Binder replacements against a cupin domain-containing protein from Minwuia

The target was a cupin domain-containing protein from Minwuia.

Target sequence: MAMTEHARATADACYMIDTGAQRFRAHDTADFWPKMMAGEIEGEALVSFFRMESDFPHWEMHPEGDELFVLHSGEIKVVLEQDGAETVFRLKARQTCVIPRGAWHFAYCVAPGDLTVITFGEGTQHRAVDGAPGTAA

Starting minibinder sequence: MRRRRRNFYPRQGVFFFAHQALELMEDLGIDLDTVDLTEDEIREFVELVFKEFGIDPEDPPEFFDLVVKAVRRELEARR

Predicted starting complex, target first:
């Protein structure tokens, strides 16, 4: 079918947004990360699609831009930490949230689901999880 | 020539390489639900994955360490 070359399964593709050129640059999921690590990828923000089945492995912070979550199914609990303050909220199916630049964030998987993430990811930092982030009601 | 890479490795990249290491373990017949690997053994699998993709574990070493931790966490989650 001719449409399959233009329609990509979310498992097979991710997209870099090149803000200067105003272009979406399609990449195969199977080879994107090796190319990114080799410095072969253009663009500033990554549109990625993944199934969330477990808690995030670490805290993350994106110093050079925001991150957008679009949750299609399931439920997660997001913990933000910025300027010594902690914010906790749930994100449910058909909801979105912005992870502000400079905020540390972590997420628990409350129920497995599909998540689209748009990340300005240059300079991303990671921090180990100690204790149980966001355990207050 | 100094190698210059983008410092662009959000958790999706960590998960990608961790998944590759888990697939390698399965391909070698390791039962992921019962295995008890040391950190050094996990690092060896992640090194093999990085070699397959032509990636230097020392550039940067913190990304390699994140992948190792993600593999261990996934194995623990299966128990």
């Amino acid at each position: 079918m001719a449409m399959t070359e233009h329609a990509r399964a979310t498992a097979d593709a991710c997209y870099m947004i090149d803000t200067g050129a105003q272009r979406f640059r399609a990449h195969d999921t199977a080879d994107f990360w090796p190319k990114m690590m080799a410095g072969e990828i253009e663009g500033e923000a990554l549109v990625s699609f993944f199934r969330m089945e477990s808690d995030f492995p670490h805290w993350e912070m994106h110093p050079e831009g925001d991150e957008l979550f679009v949750l299609h199914s399931g439920e997660i609990k997001v913990v933000l930490e910025q300027d010594g303050a902690e914010t906790v909220f749930r994100l449910k199916a058909r909801q979105t949230c912005v992870i502000p630049r400079g905020a540390w964030h972590f997420a628990y998987c409350v129920a497995p689901g599909d998540l689209t993430v748009i990340t300005f990811g240059e300079g991303t930092q990671h921090r180990a999880v100690d204790g149980a982030p966001g355990t207050a009601a | 020539m100094r190698r210059r890479r983008r410092n662009f490795y959000p958790r999706q990249g960590v998960f990608f390489f961790a998944h590759q290491a888990l697939e390698l373990m399965e391909d070698l017949g390791i039962d992921l639900d019962t295995v008890d690997l040391t950190e050094d053994e996990i690092r060896e699998f992640v090194e093999l994955v990085f070699k397959e993709f032509g990636i230097d574990p020392e550039d940067p070493p913190e990304f390699f360490d994140l992948v190792v931790k993600a593999v261990r966490r996934e194995l623990e989650a299966r128990r």

All structures here were predicted, and every binding outcome was computed from them rather than measured.

The first mutant changed phenylalanine 8 to leucine, phenylalanine 15 to leucine, phenylalanine 17 to glutamate and phenylalanine 63 to lysine. Loop residue Phe8 had lain against the target's Trp33, Met36 and Leu46, among others, while helical Phe15 met Pro57, Phe17 met Trp33, Pro34 and Met37, and Phe63 met Met37. With these replacements, the binder likely ranked far below the parent sequence, meaning the best design so far. No reliable bound arrangement emerged. Putting charges against a nonpolar surface may have been costly, though no single replacement could be blamed.

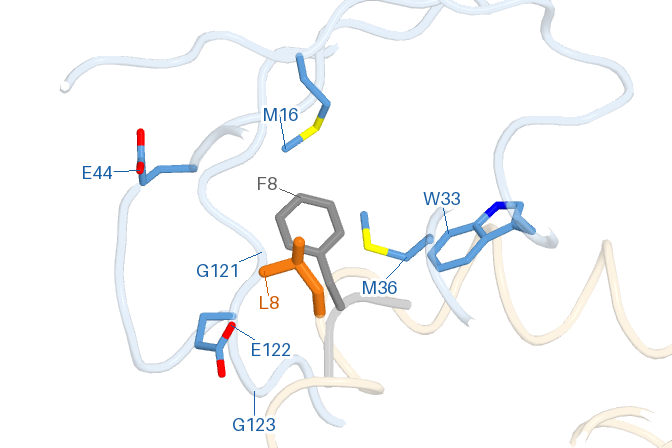
Phenylalanine 8 to leucine near the target's Trp33, Met36 and Glu122, with the old side chain gray, the new one orange and target residues blue. The close-ups each come from a single predicted structure, whose polar contacts are dashed; only those that persist from model to model count as bonds in the text.

The next mutant changed arginine 5 to tyrosine, tyrosine 9 to arginine, arginine 11 to lysine and valine 14 to phenylalanine. On the target, Arg5 had touched Met37, Tyr9's backbone had hydrogen-bonded to His126, Arg11 had formed salt bridges with Glu60 and Glu67, and Val14 had grazed His126. The modelled complex formed about as readily as before. Lys11 kept both salt bridges and Phe14 reached Pro57, His58 and His126, but Tyr5 and Arg9 made only glancing contact. Gains and losses may have cancelled, and the parent sequence stayed.

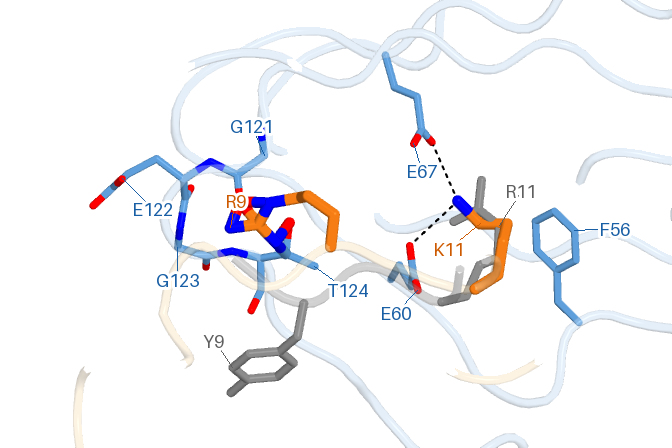
Arginine 11 to lysine and tyrosine 9 to arginine, with the target's Phe56, Glu60, Glu67 and Thr124.

Another mutant changed asparagine 7 to glycine, phenylalanine 8 to tryptophan, arginine 11 to glutamine and arginine 73 to serine. Asn7 had hydrogen-bonded through its backbone to the target's Glu122 and Gly123, beside Phe8's nonpolar contacts and Arg11's salt bridges, while Arg73 in the third helix had bonded to Phe56's backbone. The predicted verdict was neutral for binding. The binder shifted, with Gly7 losing steady contact, Trp8 reaching Thr119, Gln11 bonding to His58 and Glu60, and Ser73 bonding to Ser54. Apparently one set of contacts was traded for a comparable one. The mutant was not kept.

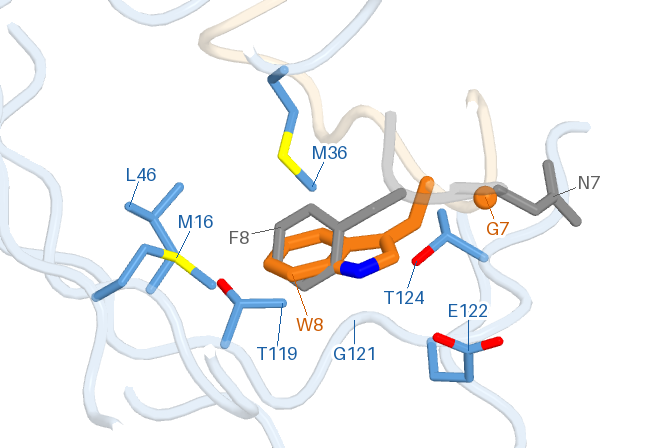
Phenylalanine 8 to tryptophan and asparagine 7 to glycine, with the target's Met36, Leu46, Thr119 and Glu122.

Asparagine 7 to glycine and phenylalanine 8 to tryptophan were then combined with proline 10 to threonine and lysine 69 to aspartate. Pro10 had rested on the target's Trp33, and Lys69 had only brushed His58. The computed effect was favorable for binding, and all four replacements entered the parent sequence. Gly7 kept the backbone bond to the target's Gly123, Trp8 spread onto Glu44, Ala45 and Phe120, Thr10 touched Thr124, and Asp69 hydrogen-bonded to His58. A more flexible loop may have helped seat the larger ring, but the credit belonged to the combination.

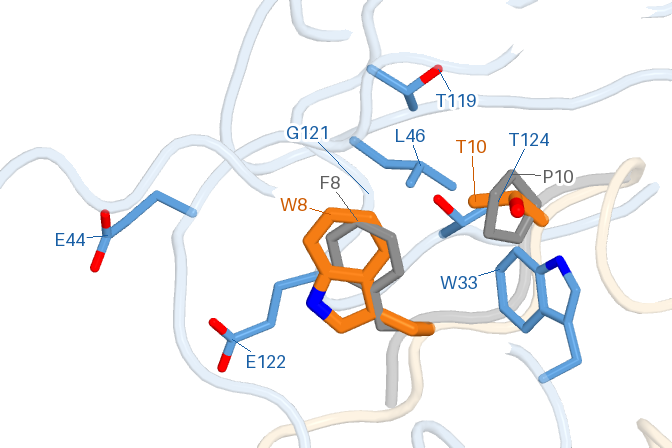
Phenylalanine 8 to tryptophan and proline 10 to threonine, with the target's Trp33, Leu46, Glu122 and Thr124.

Phenylalanine 63 to valine was tried alone, at a third-helix position that leaned on the target's Met37. Predicted binding went up, and Val63 was carried forward. It still touched Met37, while the binder's Gly7 gained a backbone bond to that residue and Tyr9 gained a hydrogen bond to His126. A smaller nonpolar side chain may have let the neighboring loop settle more closely.

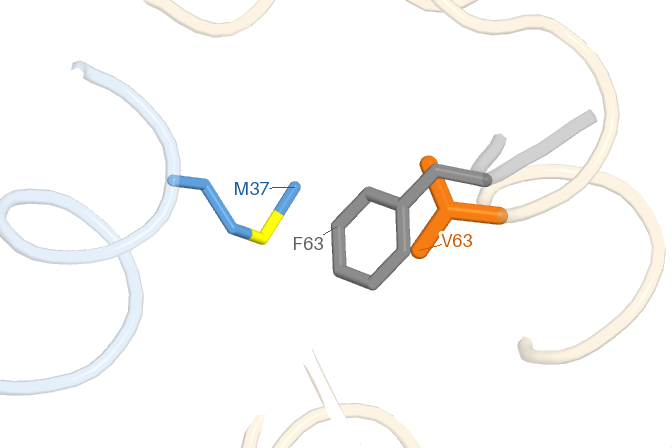
Phenylalanine 63 to valine beside the target's Met37.

The following mutant changed glutamine 12 to arginine in the first helix. Gln12 had touched the target's Trp33 and Phe50 and hydrogen-bonded to Ser48. This replacement sharply weakened predicted affinity and was dropped. Arg12 still met Trp33 and Ser48 but lost the hydrogen bond and the Phe50 contact, and the binder's Val14 came away from Pro57 and His58. A long, charged side chain probably fitted poorly in an aromatic site that had accommodated a neutral amide.

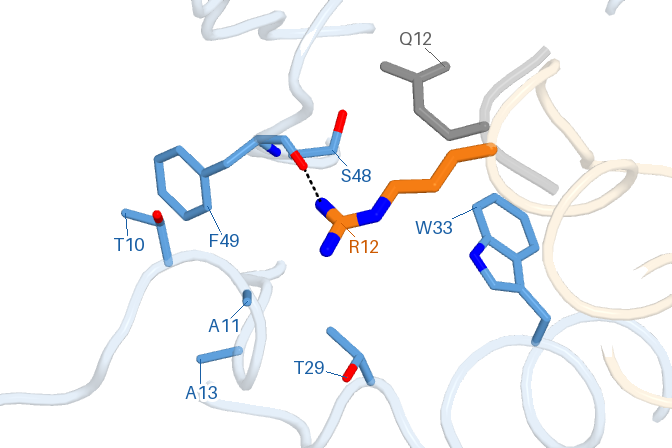
Glutamine 12 to arginine, with the target's Thr29, Trp33, Ser48 and Phe49.

Next came arginine 11 to glutamine, isoleucine 55 to leucine and proline 60 to tyrosine. Arg11 had held its salt bridges to the target's Glu60 and Glu67, loop residue Ile55 had touched Pro34, and the binder's Pro60 had made no lasting contact. The mutant likely ranked above the parent sequence as a binder and replaced it. Gln11 gave up the salt bridges but kept contact with Phe56 and Pro57 and a backbone bond to Glu60. Leu55 stayed on Pro34, and Tyr60 reached Met37. Covering methionine with an aromatic ring plausibly helped, although that replacement was not isolated.

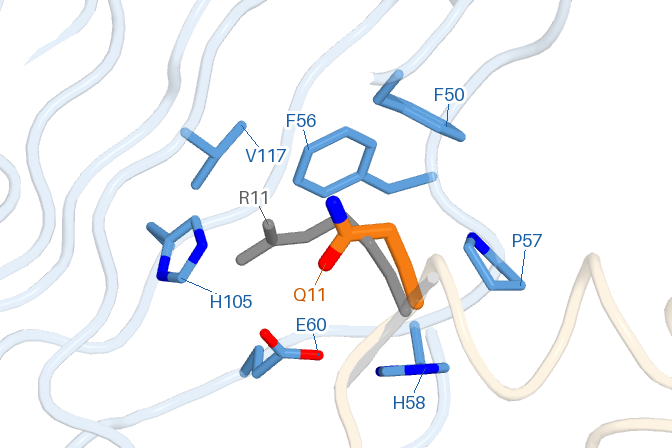
Arginine 11 to glutamine, with the target's Phe56, Pro57, Glu60 and His105.

Aspartate 40 to glutamate altered a second-helix residue with no consistent target contact. The complex was predicted to form as readily as before. Glu40 also stayed clear of the target, which probably explained the indifference, although the binder's Glu74 picked up a bond to Ser54. The parent sequence kept Asp40.

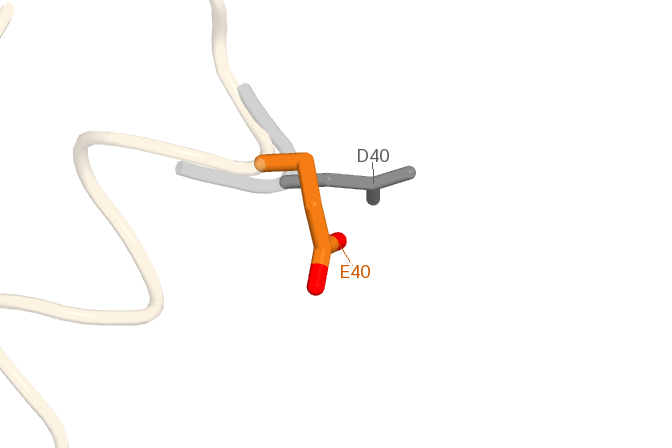
Aspartate 40 to glutamate, with no target residue close enough to be drawn.

Glutamine 11 to serine shortened a residue that touched the target's Phe56 and Pro57 and bonded through its backbone to Glu60. The computed verdict was neutral, so Gln11 stayed. Ser11 preserved all of these contacts, suggesting that backbone placement mattered more here than side-chain length.

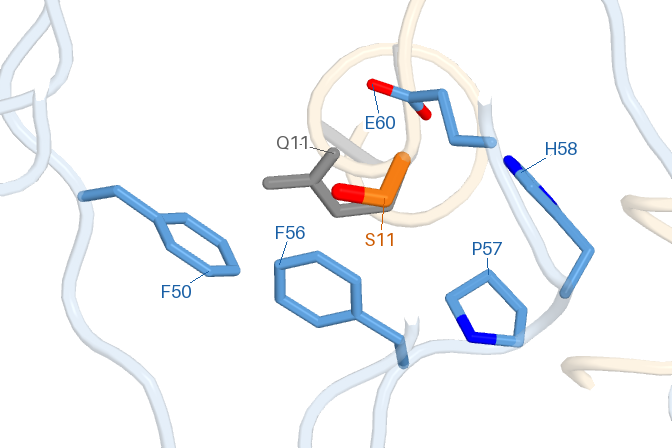
Glutamine 11 to serine, with the target's Phe56, Pro57 and Glu60.

One mutant combined glutamine 11 to glutamate, glutamine 12 to threonine and phenylalanine 16 to alanine. Alongside Gln11's contacts and Gln12's bond to the target's Ser48, Phe16 had covered Ala30, Trp33 and Pro34. The predicted effect was unfavorable for binding, and the mutant was set aside. Glu11 added a hydrogen bond to His58, but Thr12 retained only Phe50 and Ala16 scarcely reached Trp33. Shrinking both residues around Trp33 probably outweighed the added contacts.

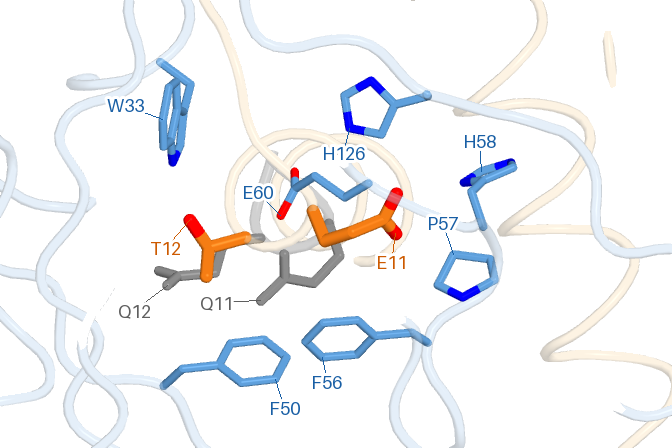
Glutamine 11 to glutamate and glutamine 12 to threonine, with the target's Trp33, Phe50, His58 and Glu60.

Phenylalanine 15 to leucine was then made by itself, where the ring had touched the target's Phe50, Ser54 and Pro57. Predicted binding stayed put, and Phe15 was retained. Leu15 held only Pro57, while the binder's Arg73 gained a bond to that proline's backbone. A smaller nonpolar residue seemed sufficient, making this replacement a less likely cause of the first mutant's decline.

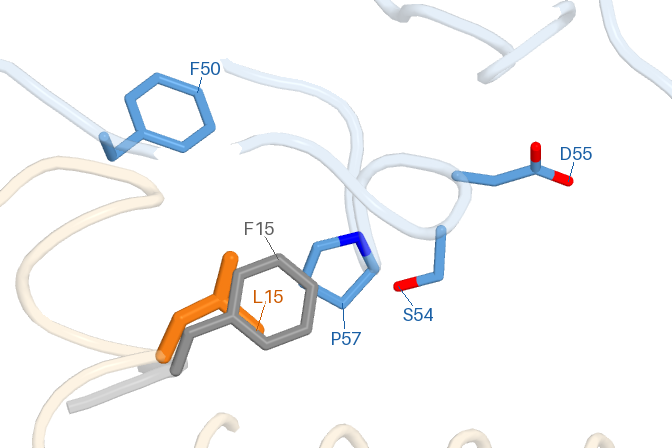
Phenylalanine 15 to leucine, with the target's Phe50, Ser54 and Pro57.

Arginine 6 to methionine changed a loop residue that by then only skimmed the target's Met37 and Gly39. It left predicted affinity essentially as it was and was not adopted. Met6 likewise just brushed Met37, so the position appeared too peripheral for its charge to matter.

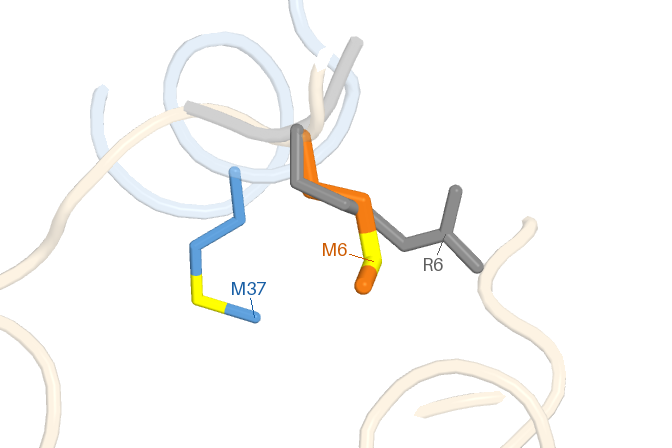
Arginine 6 to methionine near the target's Met37.

A further mutant changed threonine 10 to aspartate, glutamine 12 to tyrosine, phenylalanine 17 to asparagine and phenylalanine 53 to leucine. Thr10 had touched the target's Trp33 and Glu60, Gln12 had bonded to Ser48, Phe17 had covered Trp33, Pro34 and Met37, and Phe53 in the second helix had met Pro34. The binder likely ranked below the parent sequence, which was retained. Asp10 lost Glu60, Tyr12 spread more widely but lacked the Ser48 bond, and Asn17 hardly reached Trp33, while Leu53 kept Pro34. The lost bond and the uncovered nonpolar patch were both plausible causes.

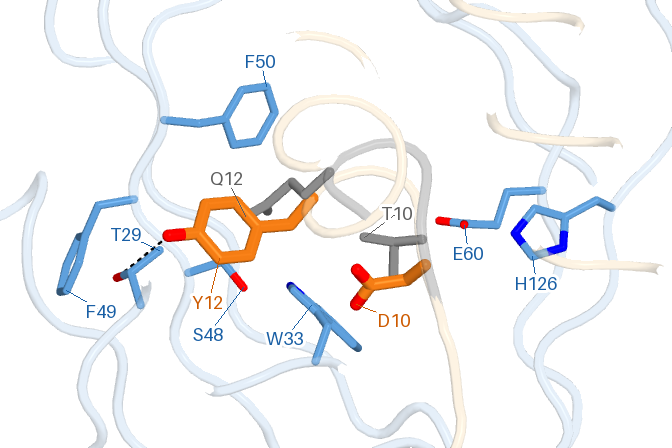
Glutamine 12 to tyrosine and threonine 10 to aspartate, with the target's Trp33, Ser48, Phe50 and Glu60.

Glutamine 11 to glutamate was also tested alone, at the position touching the target's Phe56, Pro57 and Glu60. The modelled complex formed about as readily, and Gln11 remained. Glu11 kept the same contacts despite bringing a like charge near Glu60. This tolerance pointed to positions 12 and 16 as the likelier source of the loss when all three had changed together.

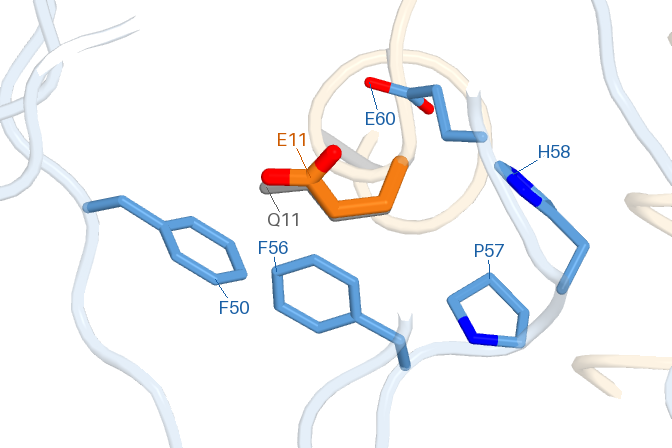
Glutamine 11 to glutamate, with the target's Phe56, Pro57 and Glu60.

Glycine 7 to arginine, threonine 10 to proline and tyrosine 60 to isoleucine were made together. Gly7 had shared a backbone bond with the target's Met37, Thr10 had touched Trp33 and Glu60, and Tyr60 had lain against Met37. The predicted verdict was strongly destabilizing for binding, and none was kept. Arg7 still bonded to Met37's backbone, but Pro10 lost Glu60, Ile60 made only faint contact, and the binder's Trp8 and Tyr9 both left Trp33. A stiffer loop may have displaced those rings, although the thinner cover on Met37 could also have contributed.

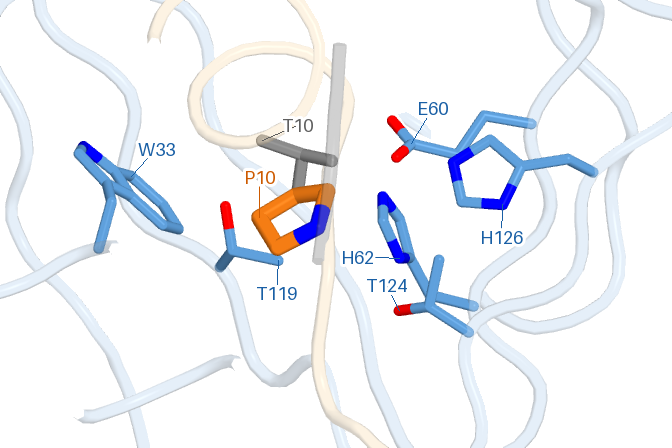
Threonine 10 to proline, with the target's Trp33, Glu60, Thr124 and His126.

Another mutant changed phenylalanine 53 to glycine, tyrosine 60 to histidine and glutamate 62 to aspartate. These residues had respectively touched the target's Pro34, touched Met37 and hydrogen-bonded to His126. The computed effect was unfavorable, leaving the parent sequence in place. His60 kept Met37, but Gly53 nearly lost Pro34 and the shorter Asp62 made no steady contact. Either loss could have mattered, and glycine may also have loosened the second helix.

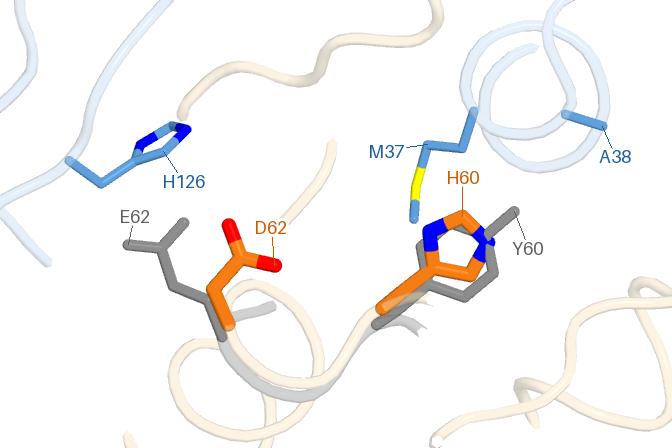
Tyrosine 60 to histidine and glutamate 62 to aspartate, with the target's Met37, Ala38 and His126.

The best design overall carried Gly7, Trp8, Thr10, Gln11, Leu55, Tyr60, Val63 and Asp69. It was predicted to bind far better than the start, with a confidently modelled interface.

Final sequence: MRRRRRGWYTQQGVFFFAHQALELMEDLGIDLDTVDLTEDEIREFVELVFKEFGLDPEDYPEVFDLVVDAVRRELEARR

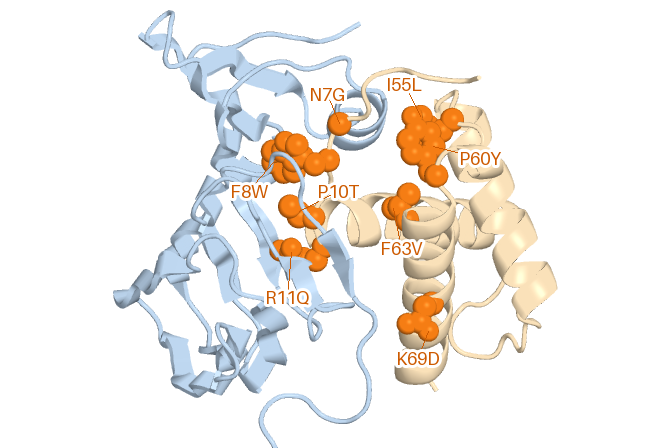
The whole final complex, with the target pale blue, the binder pale orange and side chains that differ from the start as orange spheres.

The predictions favored nonpolar cover over the target's helical Trp33, Pro34 and Met37, supplied by aromatic binder residues at 8, 9, 16, 17, 53 and 60, leucine at 55 and a compact valine at 63. Trp8 also reached the strand residues Leu46 and Thr119, from a loop that did best with Gly7 and Thr10. Among polar contacts, they favored neutral Gln12 bonding to the target's Ser48, with Tyr9 and Glu62 bonding to His126. Binder position 11 accepted glutamine, serine or glutamate while its backbone held the target's Glu60, position 15 accepted phenylalanine or leucine against Pro57, and positions 6 and 40 tolerated the replacements tried. The clearest thing to avoid was arginine at 12. On the weaker evidence of combined replacements, the predictions also disfavored small or polar residues at 16, 17 and 53, charge at 63, shortening Glu62, and stiffening the loop at 7 and 10 while removing the ring at 60.